# Editing a minibinder against a bacterial DUF2442 protein

The starting design was an 89-residue minibinder that lay alongside a strand of its target, a bacterial DUF2442 domain-containing protein. All structures and binding effects here, however believable, were computed rather than measured.

Target: MNFSTIEIETPDIVQVAINEEDLTVELSDGRTITVPIAWFPRLVHATERERANWRLIAGGKGIHWPDLDEDISVQALILGKPSQESPESLKKWLDSHKKKT

Starting binder: MIKEAGKKLYKKFKRELGVDVFMHWPLDPDYYAVMAIQKENPNILYAMLVNKKGEILYVEEIEKTPDEEEYLKKQEKAVEKLEKALKKQ

The two are predicted to dock like this:
């Protein structure tokens, strides 16, 4: 495949549910995907209010949490890709985030 | 309705198979396509034909590849195999 000509289209998110164990999304093509919150350590360390404060981005191709500076794409979910954040990056974020709470 | 059936299916697969990723959708009124990744075996995606009781009737294994487009196409081909298996039911 040529990088400049064809990209795989992913469906849009139509619903999001999140709690302290799981993130669930419903997609425009009828799929439902559930992943553990542990795949995204910033979500694990977030308060219930911070986890609930999300918004769709990129026309429904992603989810953004402003309080956590965290993005999750539909493509990453379909591909089964957990967070790739290094332990060092997470530690720096945790240190600065604790100061805000 | 469909959300409640899906929740029951997810809880069963999480409990019995230790799944981390659970993707599902109906193929017809009586059968679901399910794609799941077990926590203990993260490089294999299981594509399954599942009935309303949560019984697995057909399984296709898909190895993750570095080429994401190739991986997505393998998932699409696996769905075709699930649909063929459904017709044999």
């Amino acid at each position: 495949m040529n990088f400049s000509t064809i990209e795989i289209e992913t469906p849009d998110i139509v619903q999001v549910a999140i709690n302290e164990e799981d993130l669930t999304v419903e997609l425009s093509d009828g799929r439902t995907i559930t992943v553990p919150i542990a795949w995204f350590p910033r979500l694990v360390h977030a308060t219930e209010r911070e986890r609930a404060n999300w918004r769709l981005i990129a026309g429904g191709k992603g989810i953004h949490w402003p309080d956590l500076d965290e993005d999750i794409s539909v493509q990453a979910l379909i591909l089964g890709k957990p967070s790739q954040e290094s332990p060092e990056s997470l530690k720096k974020w945790l240190d600065s985030h604790k100061k805000k709470t | 309705m469909i959300k409640e059936a899906g929740k029951k299916l997810y809880k069963k697969f999480k409990r019995e198979l230790g799944v981390d990723v659970f993707m599902h959708w109906p193929l017809d009124p009586d059968y679901y396509a399910v794609m799941a990744i077990q926590k203990e075996n993260p490089n294999i995606l299981y594509a399954m034909l599942v009935n309303k009781k949560g019984e697995i009737l057909y399984v296709e294994e898909i190895e993750k590849t570095p080429d994401e487009e190739e991986y997505l196409k393998k998932q699409e081909k696996a769905v075709e195999k699930l649909e063929k298996a459904l017709k044999k039911q």

The binder's first strand paired with the target's, F22 and H24 making backbone hydrogen bonds to target T34 and T32. Nearby, binder V21 rested against target V35 and W39, and binder M23 against target R31 and I33.

From the binder's first helix, Y10 and K14 reached target D22. Its second helix leaned on target L79, with binder E68 forming a salt bridge to target K81. Each variant was built on, and compared with, the best design so far: the incumbent.

## K64V and E68R

Together, K64V and E68R were predicted to bind far worse. Valine lost the lysine's hydrogen bond to the backbone of target G80. Arginine still touched target Q75 and L79, but gave up the glutamate's hydrogen bond to that glutamine and its salt bridge to target K81. Reversing a charge beside a lysine was a plausible cause, though either edit could have contributed.

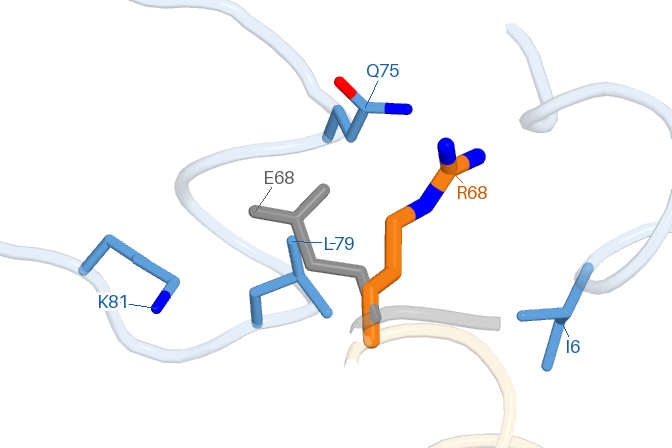
E68R near target Q75, L79 and K81, with the old side chain gray, the new one orange and target residues blue. Only one of the repeated predictions is pictured each time, with dashes for its possible hydrogen bonds; the text counts only contacts that most of the models share.

## Y10F and E69D

The pair Y10F and E69D was predicted to be tolerated, without displacing the incumbent. Lacking the hydroxyl, phenylalanine lost the hydrogen bond to target D22, along with contact at target T34. The shorter aspartate no longer reached target I8. These contacts appeared dispensable.

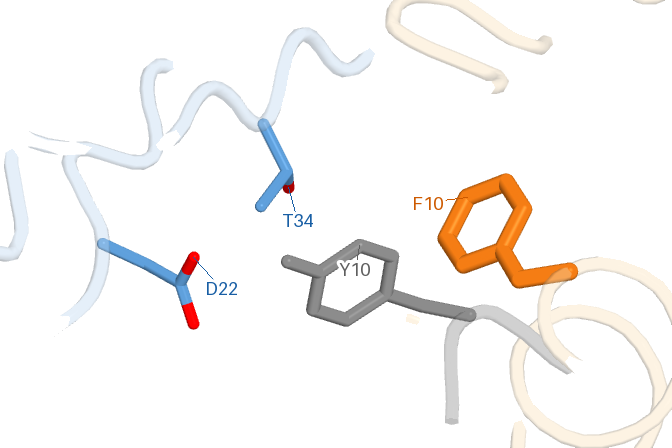
Y10F beside target D22 and T34.

## K14Y

The modelled interface deteriorated with K14Y. Lysine had formed a salt bridge to target D22, while the neutral tyrosine found no lasting partner. This acidic spot seemed to suit a positive charge better than a ring.

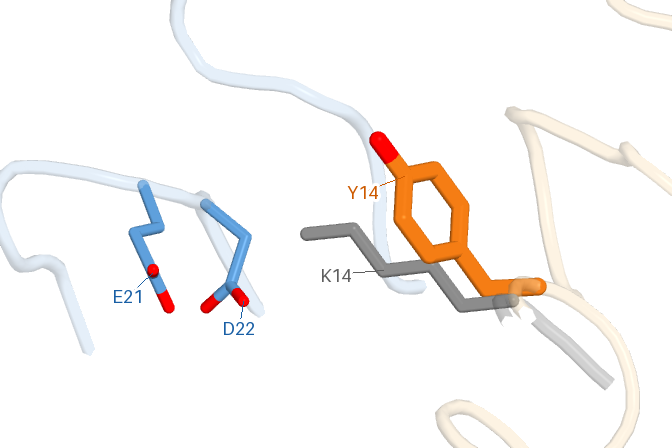
K14Y with target E21 and D22.

## D20E and E69Y

Combining D20E with E69Y left predicted binding about the same, and neither was kept. The longer acid at binder position 20 stayed against target P36 but left W39, and tyrosine only grazed target I8, where glutamate had rested. The added size brought no evident benefit.

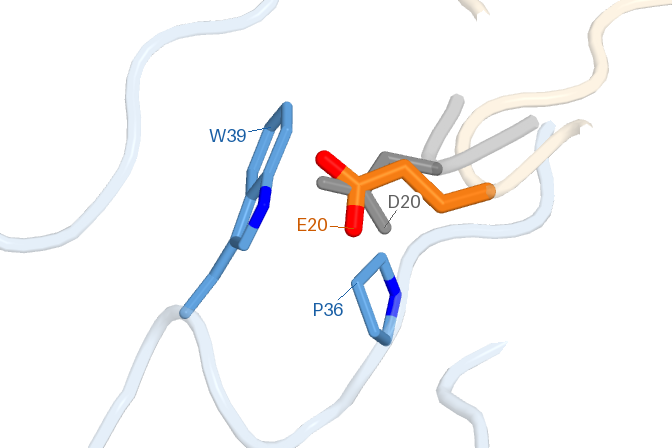
D20E next to target P36 and W39.

## V21I and F22Y

With V21I and F22Y, the design was less likely to bind, by the model. Tyrosine preserved the backbone pairing with target T34, met target I33, I78 and G80, and hydrogen-bonded to the I78 backbone. Isoleucine, however, lost valine's fit against target V35 and W39, and binder Y71 and Q75 lost their contacts too. Those losses may have outweighed the gains.

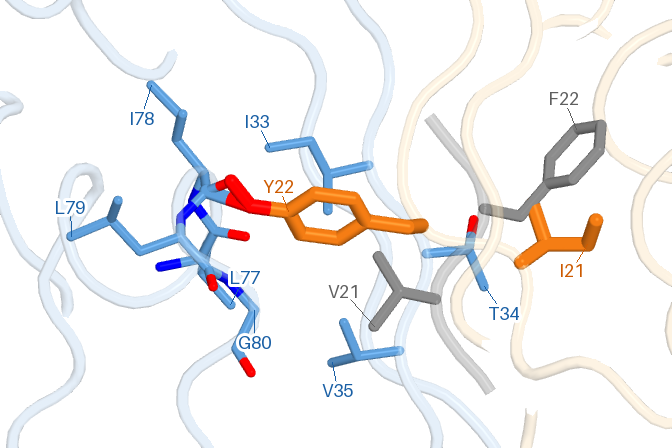
V21I and F22Y among target I33, T34, V35, I78 and G80.

## E69L and L72A

Expected affinity hardly moved with E69L and L72A, so the incumbent stayed. The new leucine only brushed target I8, while alanine kept contact with I8 but fell short of target L79. A large side chain at binder position 72 seemed unnecessary, at least in this pairing.

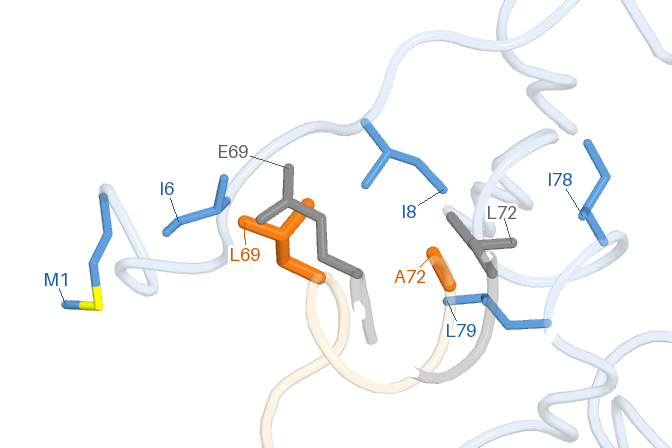
E69L and L72A near target I8, I78 and L79.

## I37L

I37L, in the binder's second strand, was predicted to be neutral and was not retained. Isoleucine had skimmed target G80, and leucine skimmed both G80 and W39. Binder Q75 lost its hydrogen bond to target I78 at no apparent cost.

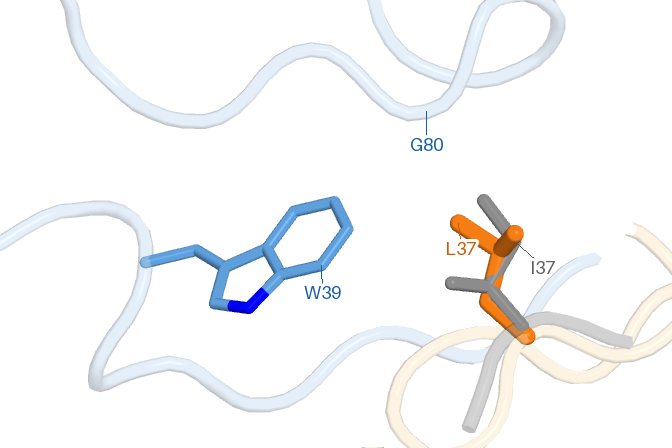
I37L with target W39 and G80.

## Q75R

Binder edit Q75R was predicted to bind better, and this variant became the incumbent. Arginine kept glutamine's hydrogen bond to the backbone of target I78 and also lay against that residue, as its long side chain allows. Elsewhere, binder I2 gained contact with target T24 and E26. The added packing perhaps outweighed some lost second-helix contacts and the nearby positive charge of target R31.

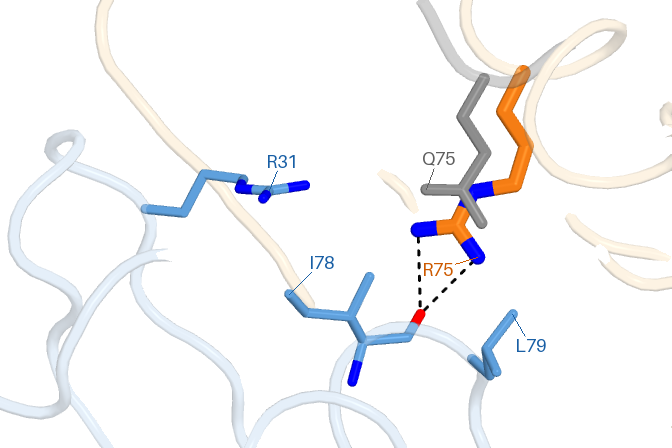
Q75R beside target R31, I78 and L79.

## E68F

E68F was expected to reduce affinity sharply. The ring found hydrophobic company in target I8 and L79, but the salt bridge to target K81 vanished and the binder shifted on the target. Both replacements tried here removed that bridge, suggesting that the negative charge helped hold the helix in place.

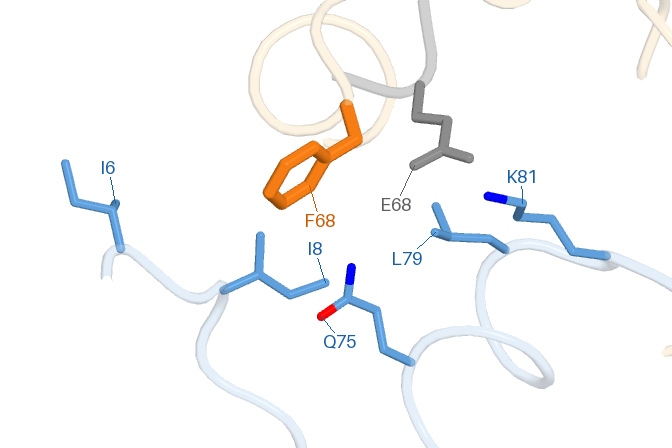
E68F among target I8, L79 and K81.

## M23S

Shrinking a strand residue with M23S was predicted to be damaging. Methionine had spanned target R31 and I33, whereas serine reached only I33. The small polar group probably left bare a surface that the long nonpolar chain had covered.

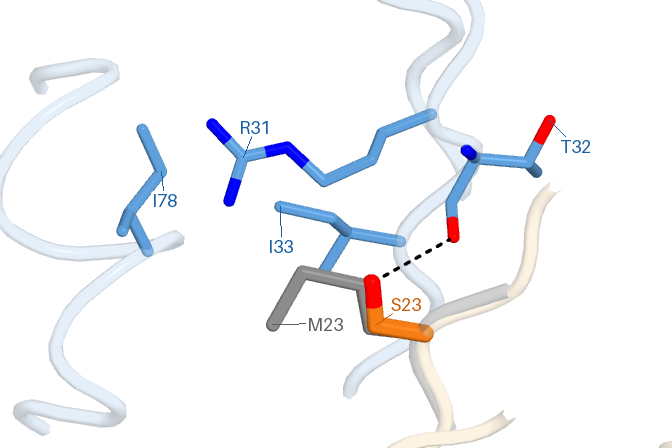
M23S facing target R31, T32 and I33.

## K64R and R75L

The variant carrying K64R and R75L was predicted to bind worse. Arginine at binder position 64 hydrogen-bonded to the backbone of target L79 and G80, where the incumbent's lysine had only grazed G80. Leucine, with no side-chain donor, lost the hydrogen bond to target I78 and most of the contact. That loss seemed the likelier cause, although the edits were not separated.

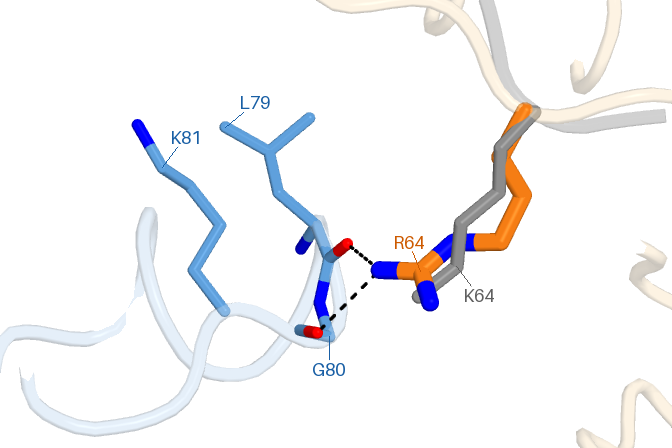
K64R alongside target L79, G80 and K81.

## Y71W

By the model, Y71W made binding less likely. Both rings made only glancing contact with target L79, and binder I2 lost contact with target E26. The local contacts did not explain the decline.

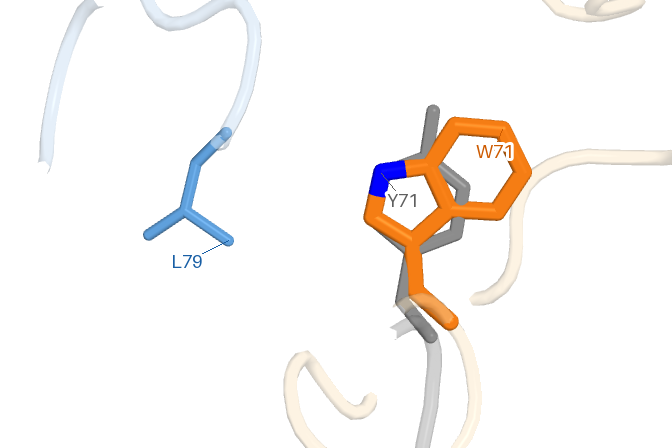
Y71W near target L79.

## F22M and E76K

The modelled interface improved with F22M and E76K, and both were carried forward. Methionine kept the hydrogen bond to target T34, which uses only backbone atoms. Lysine reached target F3, where glutamate had lacked a stable partner, and binder I2 picked up target A17. Neither edit was tried alone, so the credit could not be divided.

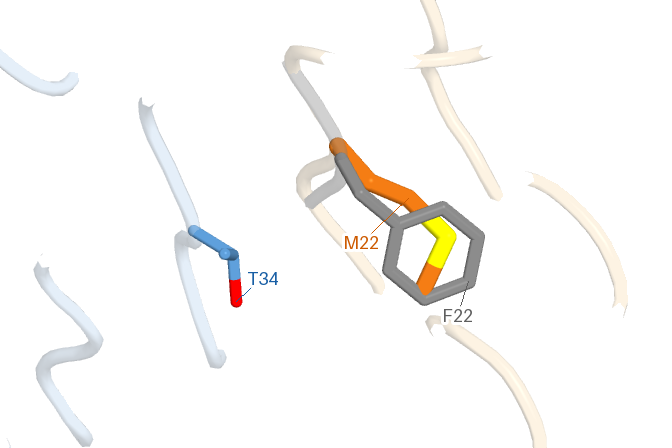
F22M opposite target T34.

## V21Y

V21Y was expected to enhance affinity and joined the incumbent. Valine had by then rested only on target W39. Tyrosine spread across target I33, V35, W39, L77 and G80 and hydrogen-bonded to the backbone of target L77 and I78. Binder D20 and K64 also gained hydrogen bonds, to target W39 and G80 respectively. A ring tipped with a hydroxyl apparently suited this hydrophobic patch edged by polar backbone, which the isoleucine tried earlier had scarcely engaged.

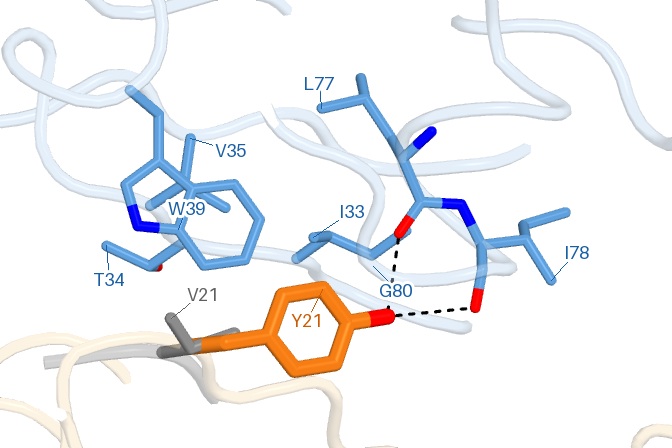
V21Y among target I33, V35, W39, L77, I78 and G80.

## L72F

L72F made little difference to predicted binding and was left out. Phenylalanine kept leucine's contact with target L79 and added I78. As in the alanine variant, size seemed to matter little here.

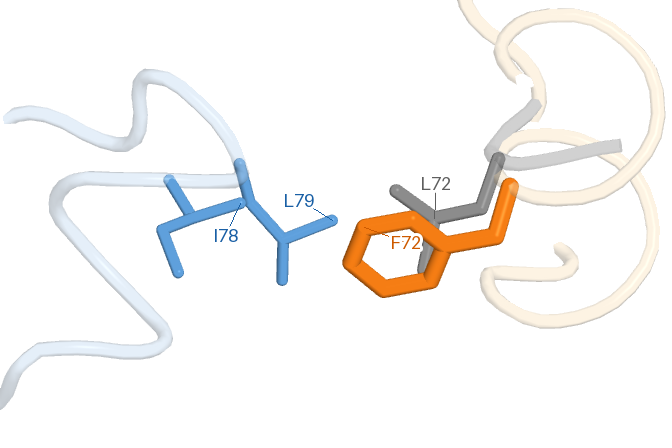
L72F beside target I78 and L79.

## P26L

P26L was predicted to be tolerated, leaving the incumbent unchanged. Proline had just brushed target G30, and leucine made no persistent contact, consistent with a position at the fringe of the interface.

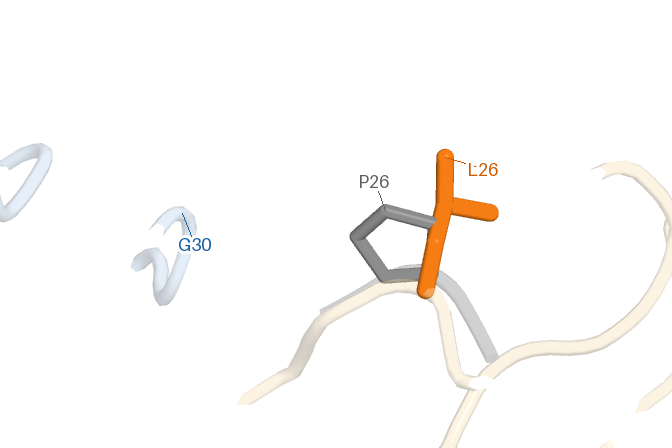
P26L near target G30.

## The final design: V21Y, F22M, Q75R and E76K

The best design overall carried V21Y, F22M, Q75R and E76K. It was predicted to bind far better than the start, with a confidently modelled interface.

Final binder: MIKEAGKKLYKKFKRELGVDYMMHWPLDPDYYAVMAIQKENPNILYAMLVNKKGEILYVEEIEKTPDEEEYLKKRKKAVEKLEKALKKQ

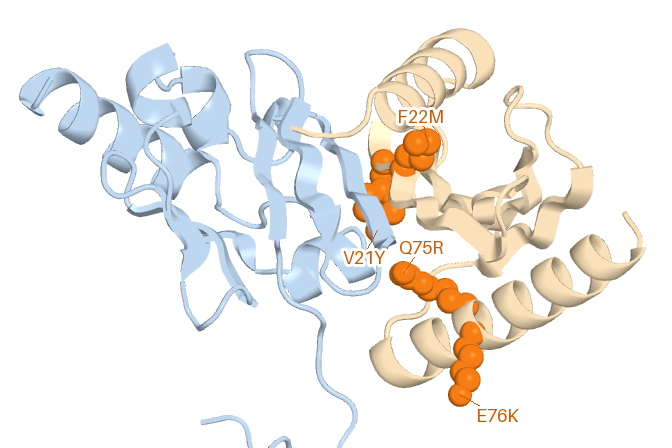
The final complex, with the target pale blue, the binder pale orange and side chains that differ from the start as orange spheres.

## What this target wants from a binder

The predictions favored a binder strand paired with target T32 and T34 through the backbone of positions 24 and 22. On that strand, they preferred tyrosine at 21, covering the hydrophobic patch around target V35 and W39 while bonding to the backbone of L77 and I78, and a long nonpolar residue at 23 across target R31 and I33.

Around the strand, they favored binder glutamate at 68 facing target K81, arginine at 75 reaching the backbone of target I78, and lysine over tyrosine at 14. Binder M22 and K76 were supported only as a pair. Positions 10, 20, 26, 37, 69 and 72 accepted the substitutions tried.

The predictions argued most strongly against replacing the binder's acid at 68, and also against serine at 23, tryptophan at 71, and the pairs V21I with F22Y and K64R with R75L.